# Substitutions in a nanobody designed against the protease Prp

The target is the ribosomal processing cysteine protease Prp from a Clostridiales bacterium: MVKVIIFTNRGILRGFSISGHAGSAAAGKDIVCAAVSSAAYLVANTITDVIGIKAQPKVDEATMCLKLTKEKSIKAQVILKGFALHIKELEKAHPKNIKVIYGGVKNA

The starting nanobody, numbered sequentially along its chain, is: QVQLQESGGGLVQAGGSLRLSCAVSGIIDEIDVLYWYRQAPGKQRELVAIILDESGTDYADSAKGRFTISRDNTKNTVYLQMDNLKPEDTAVYYCNAFAENGFYWGQGTQVTVSS

Modelled complex:
């Protein structure tokens, strides 16, 4: 199961985490992992290279995370809200493979 | 900046319990998410449990109902209580933290469940 955390602080979206089976290979799970990963990179690349916000997603074998400062997050609300909506729709379509979690994070 | 140290692993019979600890040192206030992962021989590392800084926990399906993640801020320690252990729970268990500057991993603790 892919776990997607939407980082929040006082109603503002601050970023996301993707963990679980990201990059794991079963045929049906590859499609779900690919859909989630593709959406995450679209969002990250839009933030960094289209909007022009200085930030760097962190990726290891198991997890991809992006957290923005409060000021940077305010400039990225539209795309982050779009991501949250998109991932929640993917969860509805694949409830056994995706879970969305909202989680509070500290100001930074 | 953040250092993680797991403990509490060992050998236990099926149906038994263990409590793993992840001691956190360094700048603990910067940790946003802490994960427990496990890796069995010849398998990929898999997610077991999640605890968020403000609130919230989540579990892999294989752990749900048997494992409980918790935090004691006075001891700067995150716990994984593992009950009703099964041979398939045999793995090295890792704590992992996401903080501002990236991921931090512990060295792992071995859990072995005999049938």
């Amino acid at each position: 199961m892919v776990k997607v955390i939407i980082f929040t602080n006082r109603g503002i979206l601050r970023g996301f985490s993707i963990s679980g089976h990201a990059g794991s290979a079963a045929a049906g799970k590859d499609i779900v992992c690919a859909a989630v990963s593709s959406a995450a990179y679209l969002v990250a690349n839009t933030i960094t290279d289209v909007i022009g916000i200085k930030a760097q997603p962190k990726v290891d074998e198991a997890t991809m995370c992006l957290k923005l400062t409060k000021e940077k997050s305010i400039k990225a609300q539209v795309i982050l809200k779009g991501f949250a909506l998109h991932i929640k729709e993917l969860e509805k379509a694949h409830p056994k493979n995706i879970k969305v979690i909202y989680g509070g994070v500290k100001n930074a | 900046q953040v250092q993680l140290q797991e403990s509490g692993g060992g050998l236990v019979q099926a149906g038994g319990s263990l409590r793993l600890s992840c001691a956190v040192s360094g700048i603990i206030d910067e940790i946003d998410v802490l994960y427990w992962y496990r890796q069995a021989p010849g398998k990929q590392r898999e997610l077991v449990a999640i605890i968020l800084d403000e609130s919230g926990t989540d579990y892999a399906d294989s752990a749900k109902g048997r494992f409980t993640i918790s935090r004691d801020n006075t001891k700067n320690t995150v716990y994984l209580q593992m009950d009703n252990l099964k041979p398939e729970d045999t793995a090295v268990y890792y704590c992992n933290a996401f903080a501002e500057n990236g991921f931090y991993w512990g060295q792992g603790t071995q859990v072995t469940v005999s049938s």

All structures and binding outcomes here are computer predictions, not measurements.

## 1. E30->D

In the E30->D mutant, predicted binding is about as strong as in the starting design, which remains the running best. Neither acid makes a lasting contact with the target from this CDR1 position, so shortening the side chain probably matters little.

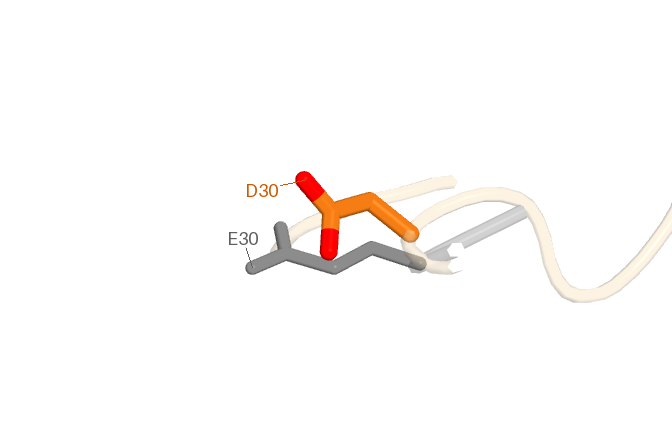
E30->D, with the old side chain gray and the new one orange; target residues, blue in these close-ups, are too distant to be drawn here. Here and below, any dashes link polar atoms that lie close in one sampled model; a bond that most other predictions lack is treated as absent in the text.

## 2. Y35->F

Modelling Y35->F suggests much poorer binding, and the mutant is rejected. In CDR1, Y35 hydrogen-bonds to target S17 and rests against target T63. Phenylalanine lacks the hydroxyl and yields no reliable complex, suggesting that this design depends on the hydrogen bond.

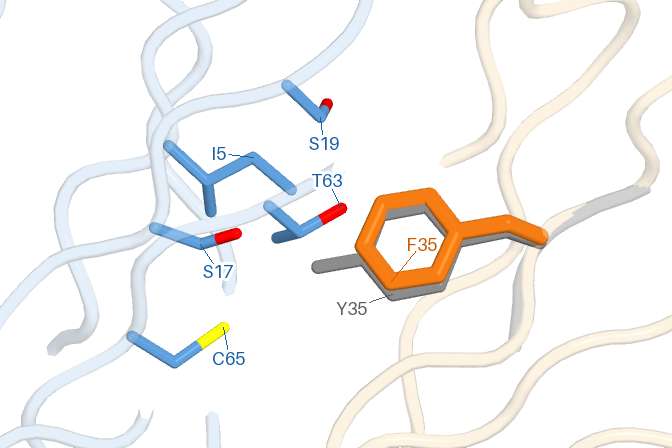
Y35->F near target I5, S17, S19, T63 and C65.

## 3. D32->E

In the computational screen, D32->E is predicted to weaken binding greatly and is dropped. D32 of CDR1 forms a salt bridge with target K67 and touches target V105. Glutamate keeps the charge, yet the mutant cannot be placed with confidence; its extra methylene may not fit.

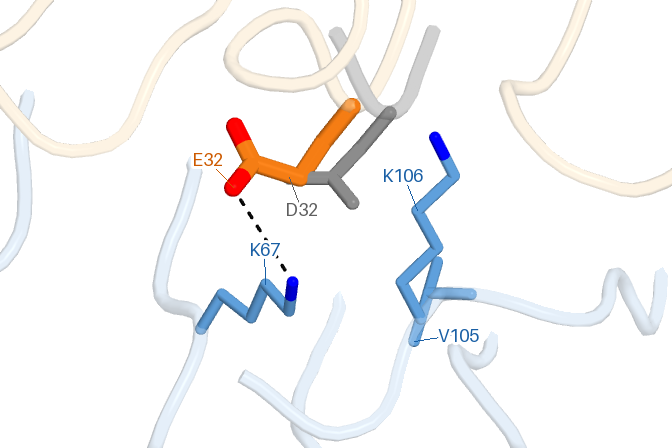
D32->E near target K67, V105 and K106.

## 4. V33->W

Against the running best, the V33->W mutant loses heavily on predicted affinity and is discarded. V33 of CDR1 nestles against the hydrophobic target strand residues I5 and F7. No dependable binding mode emerges with tryptophan, which is probably too bulky for the space.

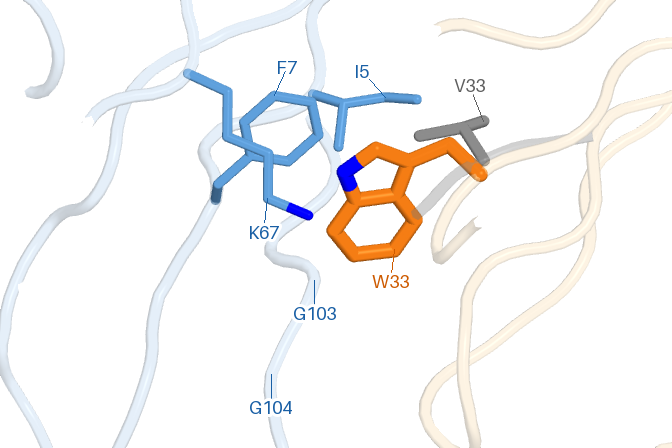
V33->W near target I5, F7, K67, G103 and G104.

## 5. L52->T

With L52->T, predicted binding is stronger, and this mutant becomes the running best. The smaller threonine keeps leucine's contacts from CDR2 to target I5 and G103. Elsewhere, binder R45 gains a salt bridge with target E61, while binder E54 loses its backbone hydrogen bond to target G104 and some packing disappears. These mixed changes do not clearly explain the gain.

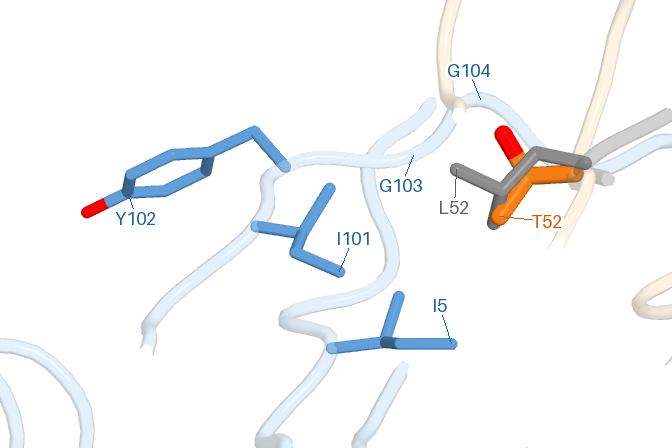
L52->T near target I5, I101, Y102, G103 and G104.

## 6. D53->S

Modelling D53->S suggests essentially unchanged binding, so the running best stands. D53 of CDR2 now lies against target G104; serine instead meets target K106 and hydrogen-bonds to its backbone. Binder T52 gains a hydrogen bond to the target G104 backbone, while binder D32 loses touch with target V105. New hydrogen bonds need not bring a net benefit.

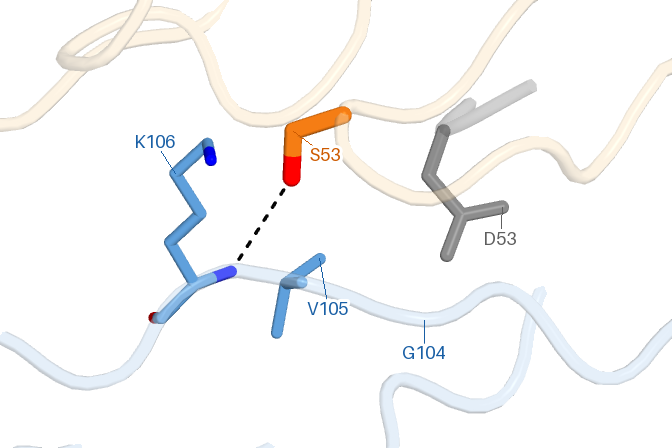
D53->S near target G104, V105 and K106.

## 7. G102->E

G102->E is predicted to leave binding about the same and is not retained. The CDR3 glycine only grazes target K58, whereas glutamate forms a salt bridge with it, and binder N101 gains a hydrogen bond to the target Q56 backbone. The cost of stripping water from the charges may offset their attraction.

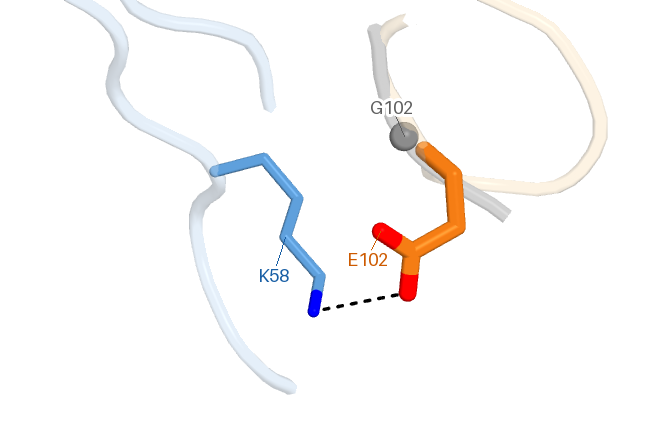
G102->E beside target K58.

## 8. D32->T, D53->S and E54->L

The mutant combining D32->T, D53->S and E54->L wins on predicted affinity and becomes the running best. In CDR1, T32 trades the salt bridge with target K67 for a hydrogen bond and adds contact with target F7. In CDR2, S53 again hydrogen-bonds to the target K106 backbone. Where E54 had no stable contact, L54 lies along target G104, V105 and K106 and restores the backbone hydrogen bond to G104.

Uncharged side chains may suit this partly hydrophobic surface better than three acids. D53->S alone made little difference, so the gain probably needs at least one of the other substitutions, but neither is tested alone.

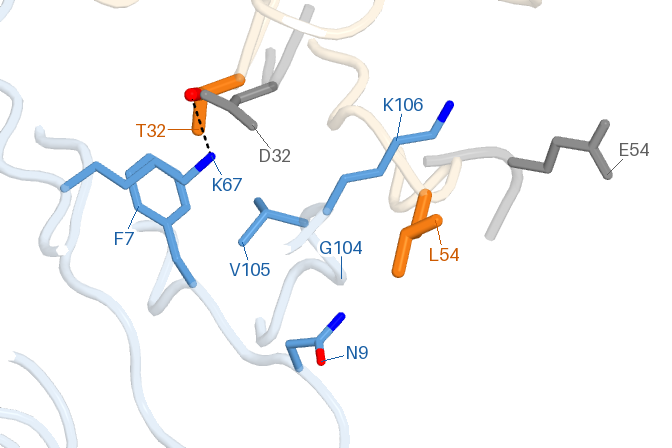
D32->T and E54->L near target F7, N9, K67, G104, V105 and K106.

## 9. I50->F

In the I50->F mutant, the modelled interaction is stronger, making it the new running best. I50 of CDR2 touches target K3 and I5; phenylalanine keeps I5 and reaches I101 instead of K3. Binder V33 also picks up target I5, and binder F98 picks up target F7 and K67. The ring plausibly covers the two isoleucines well and helps seat the other loops.

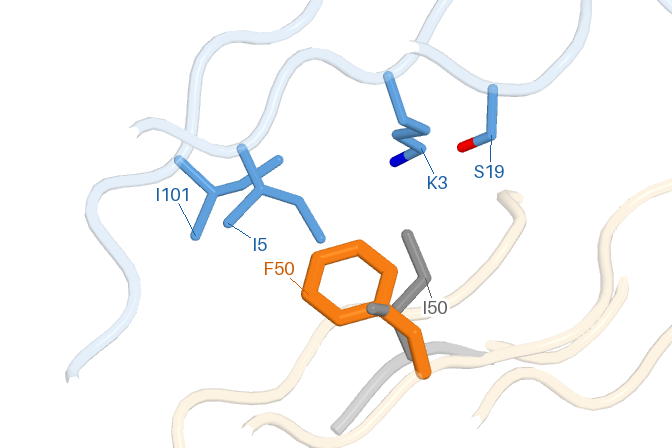
I50->F near target K3, I5, S19 and I101.

## 10. Y35->F

Modelling Y35->F in this background suggests roughly unchanged binding, and the running best keeps tyrosine. The hydrogen bond to target S17 goes, but the ring still meets target T63 and now touches target I5. The same substitution was very damaging in mutant 2, so the intervening changes may have made the hydroxyl dispensable.

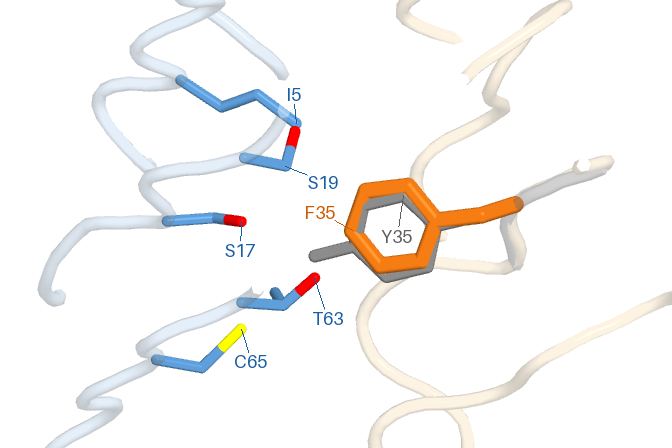
Y35->F in the updated design, near target I5, S17, S19, T63 and C65.

## 11. T32->D, T52->F and L54->E

Together, T32->D, T52->F and L54->E are predicted to weaken binding sharply and are rejected. The replaced residues hydrogen-bond to target K67 and G104 and cover target F7, G103 and V105; the mutant has no convincing docked arrangement. Both acids were tolerated earlier, which casts suspicion on a bulky F52 beside target G103, although no substitution is isolated.

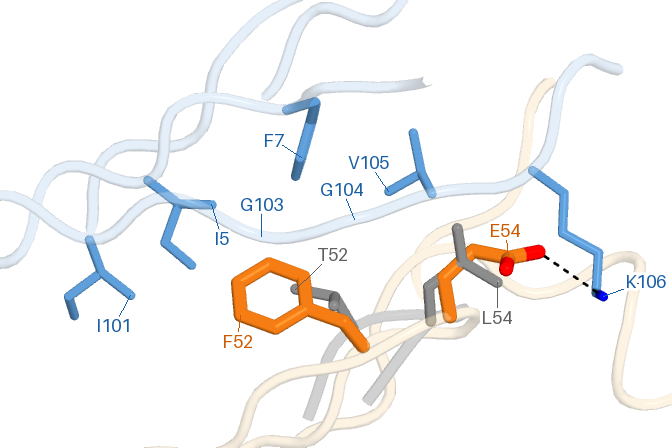
T52->F and L54->E near target I5, F7, I101, G103, G104, V105 and K106.

## 12. D58->Y

Against the running best, D58->Y loses by a wide margin on predicted affinity and is set aside. D58 of CDR2 forms salt bridges with target K3 and K99. Tyrosine touches target K3 and I101 but makes neither bridge, and the backbone of binder Y59 loses its hydrogen bond to target K3. Negative charge appears important here, perhaps more so because binder K64 adds another positive charge nearby.

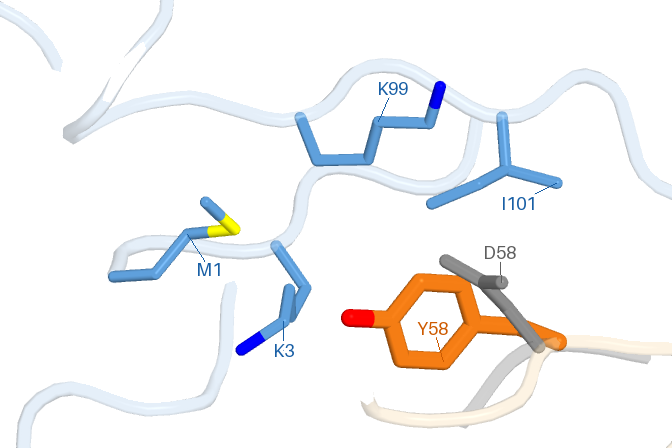
D58->Y near target M1, K3, K99 and I101.

## 13. Y35->L

With Y35->L, predicted binding is far weaker, so tyrosine stays. Leucine removes both the hydroxyl that bonds to target S17 and the ring beside target T63, and no trustworthy complex results. Since phenylalanine is tolerated in this same background, the aromatic ring is probably the more important loss.

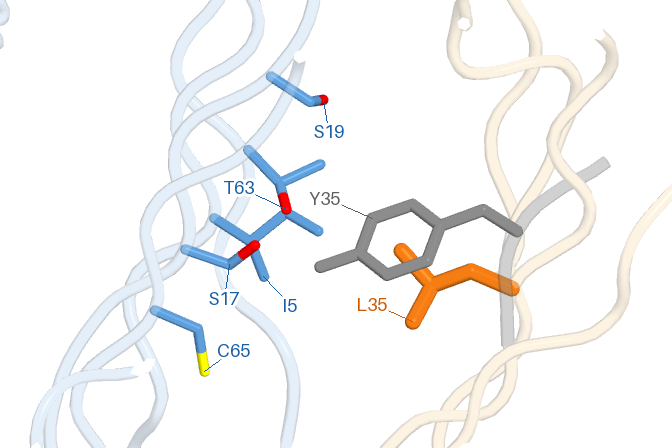
Y35->L near target I5, S17, S19, T63 and C65.

## 14. L54->D, F98->W and N101->G

Modelling L54->D, F98->W and N101->G together suggests much poorer binding, and none is kept. L54 of CDR2 lines target G104 to K106. In CDR3, F98 sits among target F7, K58, C65 and K67, while N101 only brushes K58. The mutant's placement is uncertain. Lost hydrophobic contact, crowding or a looser loop could each be responsible.

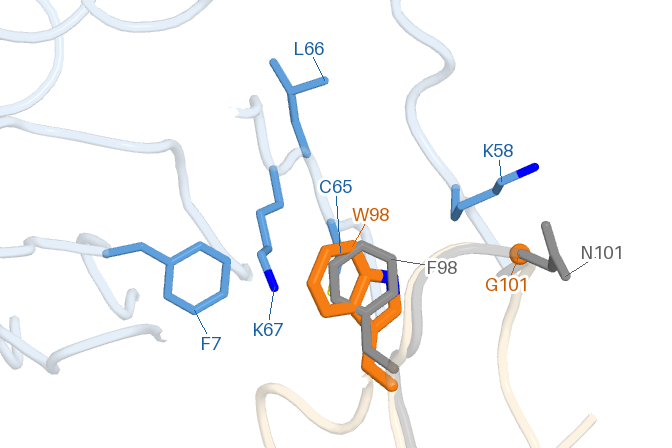
F98->W and N101->G near target F7, K58, C65, L66 and K67.

## 15. F98->Y

In the screen, F98->Y is predicted to leave binding much as it is and is not adopted. Tyrosine preserves this CDR3 residue's contacts with target F7, K58, C65 and K67 and adds a hydrogen bond to the K67 backbone. The shared ring seems to do most of the work.

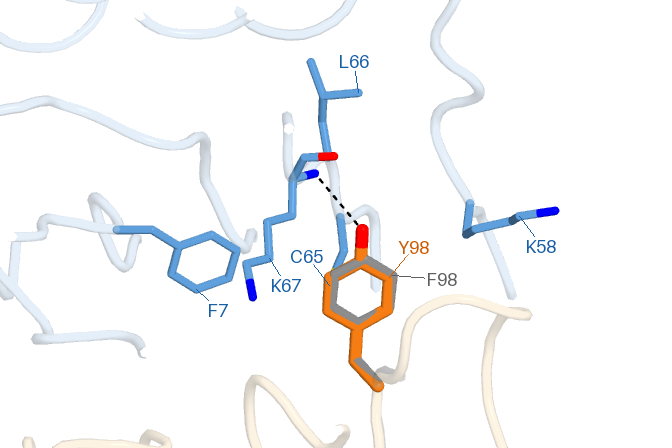
F98->Y near target F7, K58, C65, L66 and K67.

## 16. V33->F

The V33->F mutant falls far behind the running best on predicted affinity and is rejected. Valine's fit against target I5 and F7 gives way to a complex that cannot be modelled reliably. As with tryptophan, a large ring probably overfills this CDR1 site.

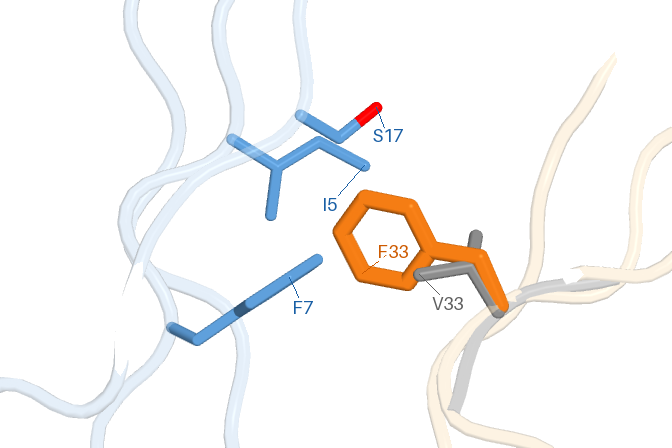
V33->F laid onto the earlier design's pose, near target I5, F7 and S17.

## The final design

The best design overall is mutant 9, carrying D32->T, I50->F, L52->T, D53->S and E54->L. Its interface is confidently modelled, and it is predicted to bind far better than the starting nanobody.

Its sequence is: QVQLQESGGGLVQAGGSLRLSCAVSGIIDEITVLYWYRQAPGKQRELVAFITSLSGTDYADSAKGRFTISRDNTKNTVYLQMDNLKPEDTAVYYCNAFAENGFYWGQGTQVTVSS

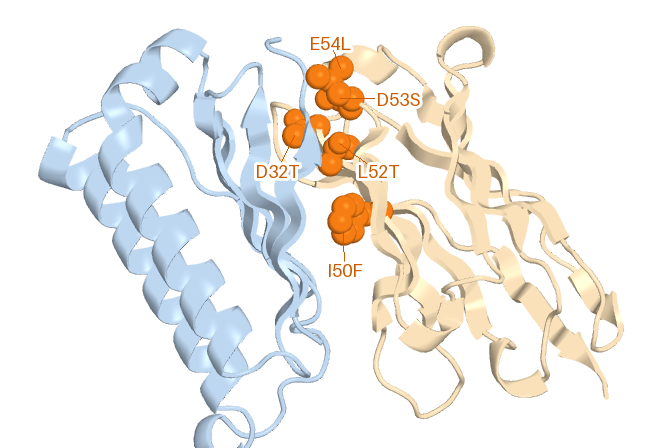
The final complex, with the target pale blue, the binder pale orange and side chains that differ from the start shown as orange spheres.

## What Prp wants from a binder

The predictions favor well-sized hydrophobic side chains over target I5, F7 and I101: a small valine at binder position 33 and phenylalanine at 50. They favor an aromatic ring at 35, with tyrosine the safer choice, and accept phenylalanine or tyrosine at 98. Binder F103, Y37 and W105 cover the target's K58 to C65 stretch, though they are untested by substitution.

Around target K67 and G103 to K106, the favored binder set is uncharged: T32, T52, S53 and L54, which combine close packing with hydrogen bonds, mostly to the target backbone. Charge appears most useful at binder D58, facing target K3 and K99.

The predictions argue against large rings at 33, leucine at 35, glutamate at 32 and giving up the acid at 58. Bulk at 52 is also suspect, while extra polar contacts from 98 or 102 offer no clear gain.